Reading a nanobody interface on RusA, substitution by substitution

A glutamate on a strand of the crossover junction endodeoxyribonuclease RusA is the most distinctive residue of this site: in the starting model, a nanobody loop surrounds it with backbone hydrogen bonds. All structures and binding effects here are computational predictions, with no experimental measurements behind them.

Target: MEVWMPWPPSTNRIWRNVGKRTLLSKEARLFRNRARGELLAQGAANRQLAGRVAVEVVLYPKNGRAFDIDNKLKALLDALTFSRVWLDDGQVDEIRVVRGPQQEEARARVTIMEMAGGEHGHGTGEADGGGDDDA

Starting nanobody: QVQLQESGGGLVQAGGSLRLSCAASGSDISRYSFGWYRQAPGKEREQVAGILVLGATGYADSVKGRFTISRDNDTVYLQMNSLKPEDTAVYYCAARLPPPPPDPPDIIYWGQGTQVTVSS

A model of the two together, with the target as the first chain:
């Protein structure tokens, strides 16, 4: 599965001080909401991938200013989990992130490969509705 | 526009090793991800390993720690160690080029397969 995501905030910009309070930044809120909308429009939201996954991220900056590529991952992975693309980012066995060429609009391209396995009830033909209802 | 040819299958004793190769030819091979699939008699075809364009890999639980997928340009390998009789199957190489959403389903090319037989 390959999706486009908006440019994420850096991890150190997720929080903002307003007077003596620390709040979730406006950038982080706007990013999360936009990412959910775009993932839904791309048919990726609510896919609820349950197997082990490998992930590749290409970051396309809008300018030549320095940024730490590892600081972009947390917001992207959290948005994928929040949007129920998968169940939990603990499913990720390997992730690679690279700096892509500069573009007019900063964005991220995310590729997700799910491996079948570790899922209960599969291999008995169609799972009936009772097969995975254990809570 | 992608052609895949597997090689390296054969008969091996349990506990032995084999290395499968998949030679890919065609246009834009560098943009494809690859996978190894297997199908035993009377069973559904299953993916055992995959490798993405930047080199991220994934494995089925049944082969994790024993099998290693790797890629050198247009050739994809599957190193199979500590082979068991239950690994007996026809092994297929596959190449995948997903279109951008919301476009049609992924394009998948298949090789013809190579037989792996593990004797006890």
């Amino acid at each position: 599965m390959e999706v486009w995501m908006p440019w994420p905030p850096s991890t150190n910009r997720i929080w903002r001080n307003v007077g003596k309070r620390t709040l979730l930044s406006k950038e982080a809120r706007l990013f999360r909401n936009r990412a959910r909308g775009e993932l839904l429009a791309q048919g990726a939201a609510n896919r609820q991938l349950a197997g082990r996954v490998a992930v590749e991220v290409v970051l396309y900056p809008k300018n030549g200013r320095a940024f730490d590529i590892d600081n972009k991952l947390k917001a992207l992975l959290d948005a994928l989990t929040f949007s129920r693309v998968w169940l939990d980012d603990g499913q990720v066995d390997e992730i690679r992130v690279v700096r892509g060429p500069q573009q007019e609009e900063a964005r991220a391209r995310v590729t997700i490969m799910e491996m079948a396995g570790g899922e209960h009830g599969h291999g008995t033909g169609e799972a009936d509705g009772g097969g995975d209802d254990d809570a | 526009q992608v052609q895949l040819q597997e090689s390296g299958g054969g008969l091996v004793q349990a506990g032995g090793s084999l290395r499968l190769s998949c030679a890919a030819s065609g246009s834009d091979i560098s943009r494809y991800s690859f996978g190894w699939y297997r199908q035993a008699p009377g069973k559904e075809r299953e993916q055992v390993a995959g490798i993405l364009v930047l080199g991220a890999t994934g494995y089925a639980d049944s082969v994790k720690g024993r099998f290693t997928i790797s890629r050198d340009n247009d050739t994809v390998y599957l190193q199979m160690n500590s082979l068991k009789p239950e690994d007996t199957a026809v092994y297929y190489c596959a190449a995948r080029l997903p279109p951008p959403p919301p476009d049609p389903p992924d394009i998948i090319y298949w090789g013809q397969g190579t037989q792996v037989t593990v004797s006890s």

Numbering runs sequentially along each chain, not by an antibody scheme. The glutamate is target E56, held by binder CDR2 residues 53 to 56. Beside it, binder L52 rests on target A54, E56, T111 and M113, while CDR3 touches target E2 and Q42. Substitutions are always in the binder, and each design is built on the template, the best sequence so far.

The binder bearing V53P in CDR2 and P102G and I108T in CDR3 is predicted to perform like the template. Proline has no amide hydrogen to donate, and position 53 loses its backbone hydrogen bond to target E56. G102 newly brushes target Q42, G43 and R47, while position 108 stays out of contact. Small effects may cancel, and the template is unchanged.

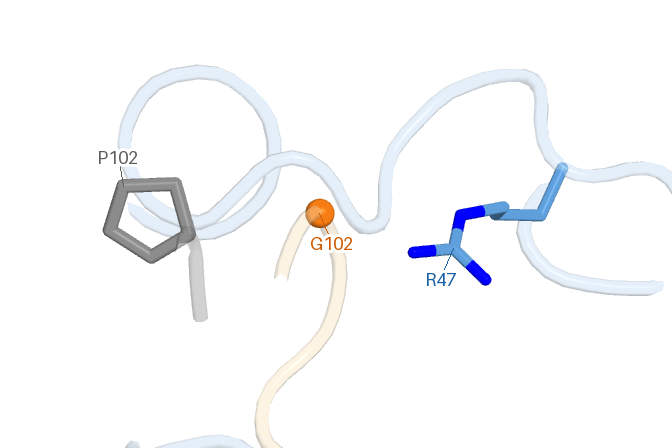
P102G near target R47, with the old binder laid onto the new pose; the old side chain is gray, the new one orange and target residues blue. Each close-up shows one of several predicted models, with close polar atoms joined by dashes; the discussion ignores those that don't recur across predictions.

Taken together, the CDR2 substitutions V53L, L54F and Y59R appear to disfavor binding strongly in the model. L53 keeps its bond to target E56, and position 59 remains peripheral. The bulkier F54 reaches target V58 but loses leucine's backbone bond to target R96. The pose shifts, and binder A56 comes away from target E94. The ring may fit poorly, though any of the three could be responsible.

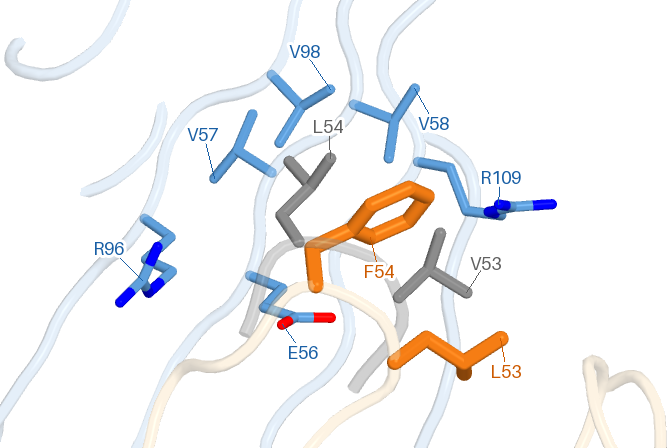
L54F and V53L with target E56, V58, R96 and V98.

With G50I, G58Y and Y59F in CDR2 and P98H in CDR3 applied, binding is predicted to be greatly reduced. No reliable pose emerges. Both glycines lie at the edge of target M113 and M115, Y59 grazes target M115, and P98 grazes target E2. Large side chains replacing glycines might crowd the methionines, but this design cannot establish that.

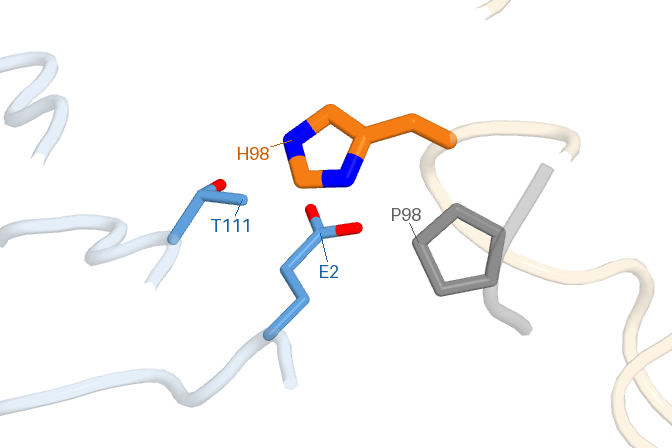
P98H near target E2 and T111, with the variant laid onto the template's pose.

In terms of predicted binding, T57S and G58A in CDR2, with P99R and P101A in CDR3, make the binder superior to the template. S57 keeps the backbone bond to target E94 but drops threonine's side-chain bond, and the new methyl of A58 settles on target M115. R99 forms a backbone-to-backbone bond with target E2, while position 101 moves from target E2 and Q42 to M1. In the shifted pose, binder L52 adds target V55 and binder G55 loses its bond to target R96. Removing prolines plausibly frees CDR3 to pair with the target's first strand, although credit belongs to the group. All four substitutions enter the template.

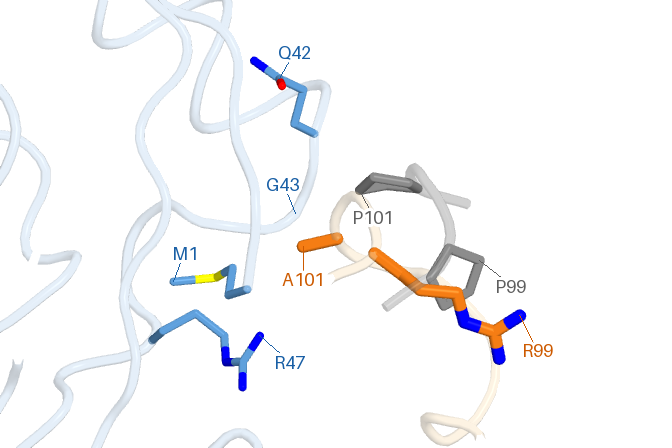
P101A and P99R with target M1, Q42, G43 and R47, the old binder laid onto the new pose.

Variant L54D, in CDR2, behaves as a severely compromised binder in the prediction. Leucine lies against target E56 and V98 while its backbone bonds to target E56 and R96; with aspartate, the complex cannot be placed reliably. The likely cost is twofold: nonpolar contact is lost, and a negative charge arrives beside the glutamate.

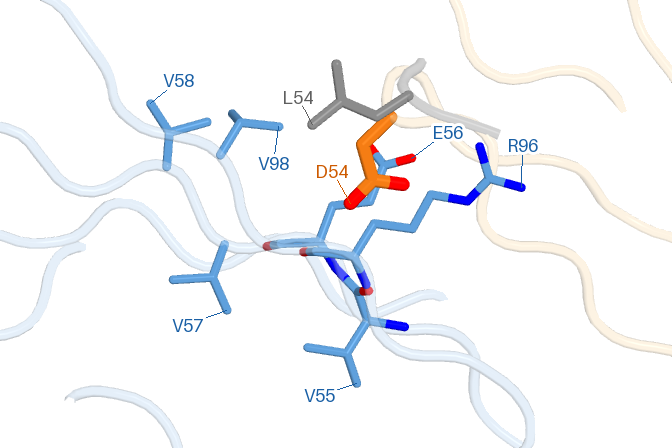
L54D near target E56, R96 and V98, with the variant laid onto the template's pose.

The binder bearing G50F and L54V in CDR2 and D106Y and I108L in CDR3 is predicted to underperform the template by a wide margin. It has no dependable pose. Positions 106 and 108 had no stable contacts, so suspicion falls on CDR2: phenylalanine may crowd target M113 and M115, and valine may be too short to replace leucine against target V98.

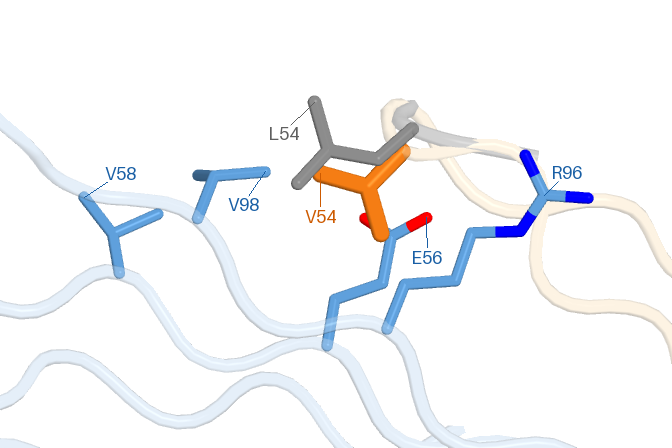
L54V near target E56, V58, R96 and V98, with the variant laid onto the template's pose.

Taken on its own, P105I in CDR3 appears to be binding-neutral in the model. The pose moves, but neither proline nor isoleucine holds a contact with the target, so the added hydrophobic surface has no evident partner. The template keeps P105.

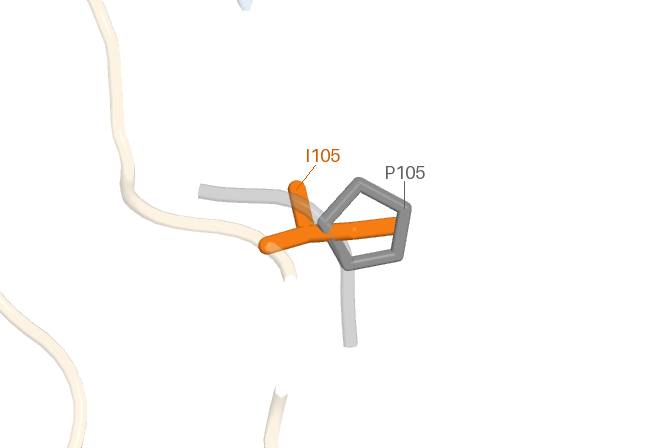
P105I, with the old binder laid onto the new pose and no target residue close enough to draw.

With L52N and S57R in CDR2 and A101M and P102S in CDR3 applied, binding is expected to be sharply reduced. The model settles on no convincing pose. Asparagine puts a polar amide where leucine covers target A54, V55, T111 and M113. Meanwhile, long side chains replace small ones at target E94 and M1, and serine replaces a proline skimming target Q42 and G43. Their separate costs are unknown.

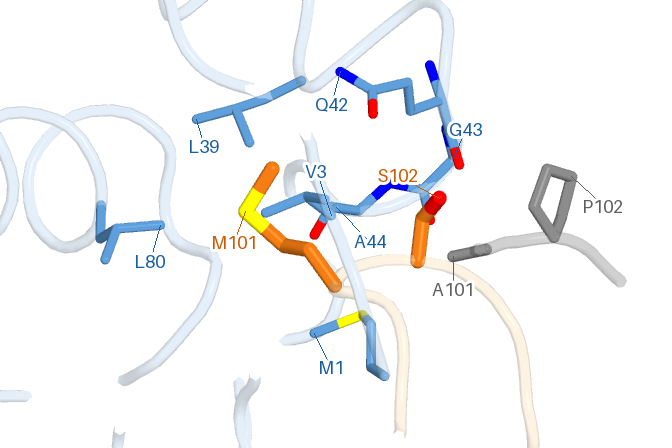
A101M and P102S near target M1, Q42, G43 and A44, with the variant laid onto the template's pose.

In terms of predicted binding, P102G in CDR3 makes the binder superior to the template. Where proline only skimmed target Q42 and G43, glycine forms a backbone-to-backbone bond with Q42, and the backbone of binder A101 gains a bond to target R47. Glycine's flexibility and free amide probably let the loop fit this edge. The same substitution made no such bond in the first design, so its surroundings seem to matter. G102 joins the template.

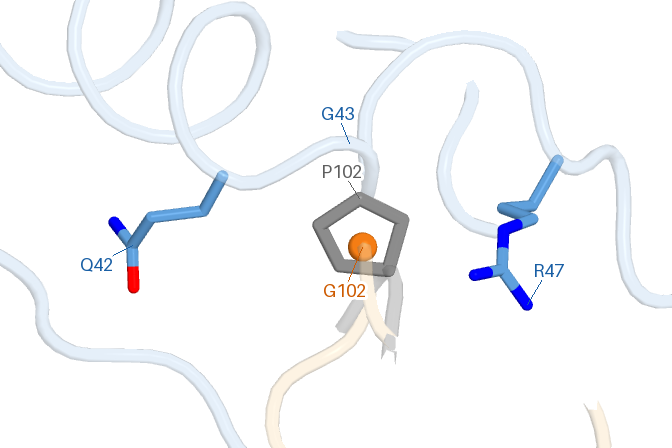
P102G with target Q42, G43 and R47.

The variant with I51V, L52P and Y59F in CDR2 and P100G in CDR3 behaves as a badly compromised binder in the prediction. No trustworthy pose is found. Binder I51, Y59 and P100 touch the target only lightly, whereas L52 is central. Proline there would shorten the side chain and constrain the backbone, making it the likeliest, though unproven, cause.

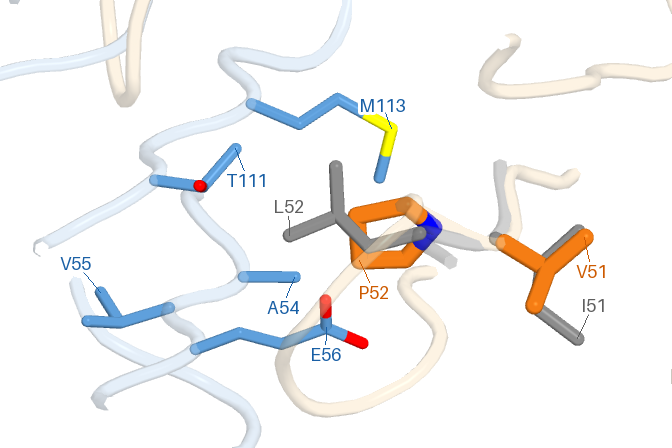
L52P and I51V near target A54, V55, E56, T111 and M113, with the variant laid onto the template's pose.

The binder bearing D28G in CDR1, V53P in CDR2 and P98V in CDR3 is predicted to outperform the template. Position 28 has no stable contact before or after, P53 again gives up the bond to target E56, and valine rests on target T111 as proline now does in the template. These contacts do not explain the gain. All three substitutions are carried forward.

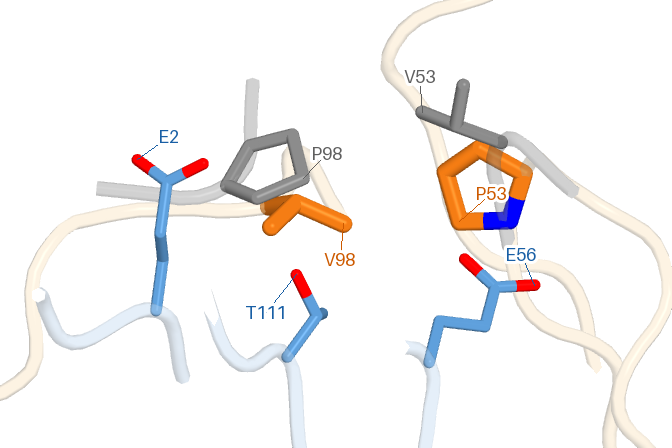
P98V and V53P with target E2, E56 and T111.

Taken on its own, G50Y in CDR2 appears to disfavor binding in the model. Glycine hardly meets target M113 and M115, whereas tyrosine lies against both, along with target A54 and E114, and hydrogen-bonds to the backbone of A54 and M113. Binder S33 and S57 also gain contacts. Yet the pose shifts and binder L52 leaves target V55. Bulk here may displace a better arrangement, so extra contacts need not mean a better design. The template keeps G50.

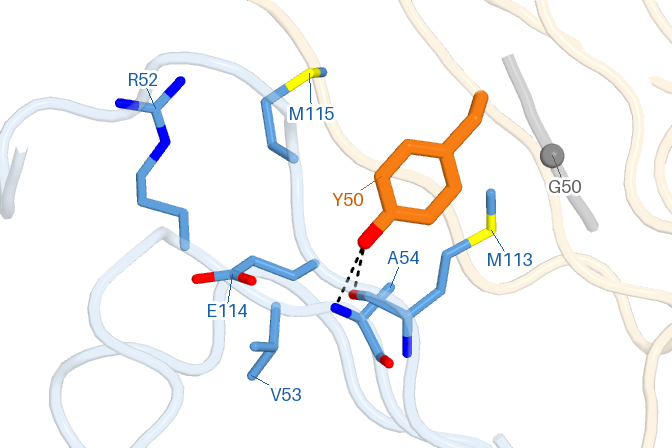
G50Y with target A54, M113, E114 and M115.

With Y59V applied in CDR2, binding is predicted to be maintained. Both residues only graze target R52, D93 and M115, suggesting that the ring contributes little. Binder S57 gains a hydrogen bond to target E94 and binder A58 meets target D93, without net benefit. The template keeps Y59.

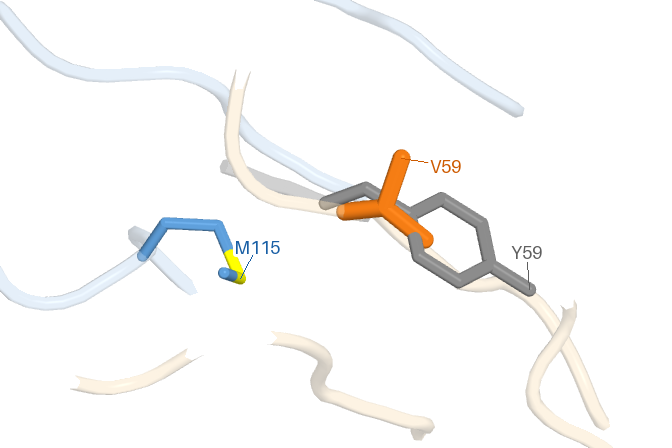
Y59V beside target M115.

In terms of predicted binding, I29L and R31K in CDR1 and D103Y in CDR3 leave the binder on par with the template. Although the pose shifts, none of these positions holds a target contact before or after, which fits the indifference even to exchanging an acid for an aromatic ring. None is adopted.

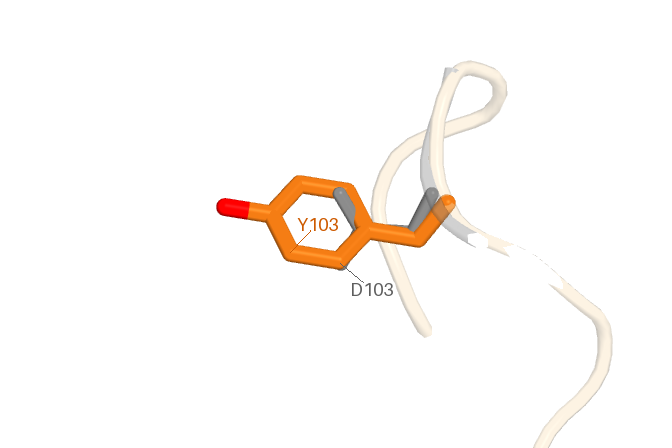
D103Y, with no target residue close enough to draw.

Variant L52N, in CDR2, behaves as a severely compromised binder in the prediction. Leucine spans target A54, V55, E56, T111 and M113, and asparagine yields no credible pose. This substitution alone is thus enough to disrupt the modelled complex. Because the two side chains are similar in size, polarity on a largely nonpolar patch is the probable problem.

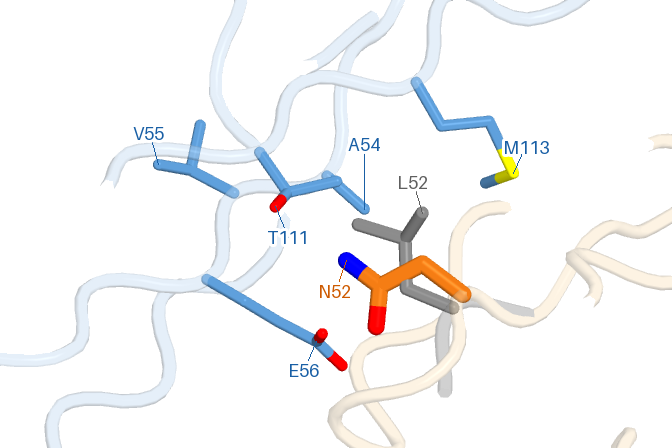
L52N near target A54, V55, E56, T111 and M113, with the variant laid onto the template's pose.

The best design overall carries D28G, V53P, T57S, G58A, P98V, P99R, P101A and P102G. It has a confidently modelled interface and is predicted to bind far better than the start.

Final nanobody: QVQLQESGGGLVQAGGSLRLSCAASGSGISRYSFGWYRQAPGKEREQVAGILPLGASAYADSVKGRFTISRDNDTVYLQMNSLKPEDTAVYYCAARLVRPAGDPPDIIYWGQGTQVTVSS

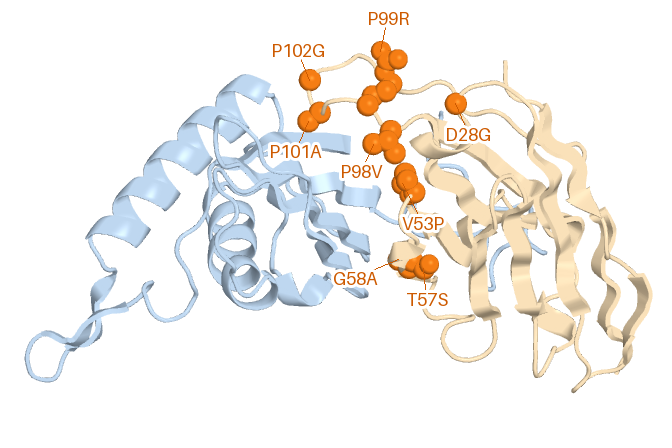
The final complex, with the target pale blue, the binder pale orange and side chains that differ from the start shown as orange spheres.

For this target, the predictions favor a CDR2 anchored by two leucines: binder L52 on the patch around target A54, V55, T111 and M113, and binder L54 against target E56 and V98. The backbone of binder residues 54 to 56 bonds to target E56, and that of S57 to target E94. Near target M115, the favored design has small residues, G50 and A58. From the framework, binder Q47 meets target M115 and A116, and binder K64 forms a salt bridge with target D93.

In CDR3, the predictions favor backbone that is free to hydrogen-bond. Binder R99 and A101 pair with target E2, A101 also reaches target R47, and G102 pairs with target Q42, while binder V98 lies on target T111. They disfavor polar or charged replacements for the two leucines and bulk at binder position 50, and they show little return from changes confined to positions that lack steady target contact.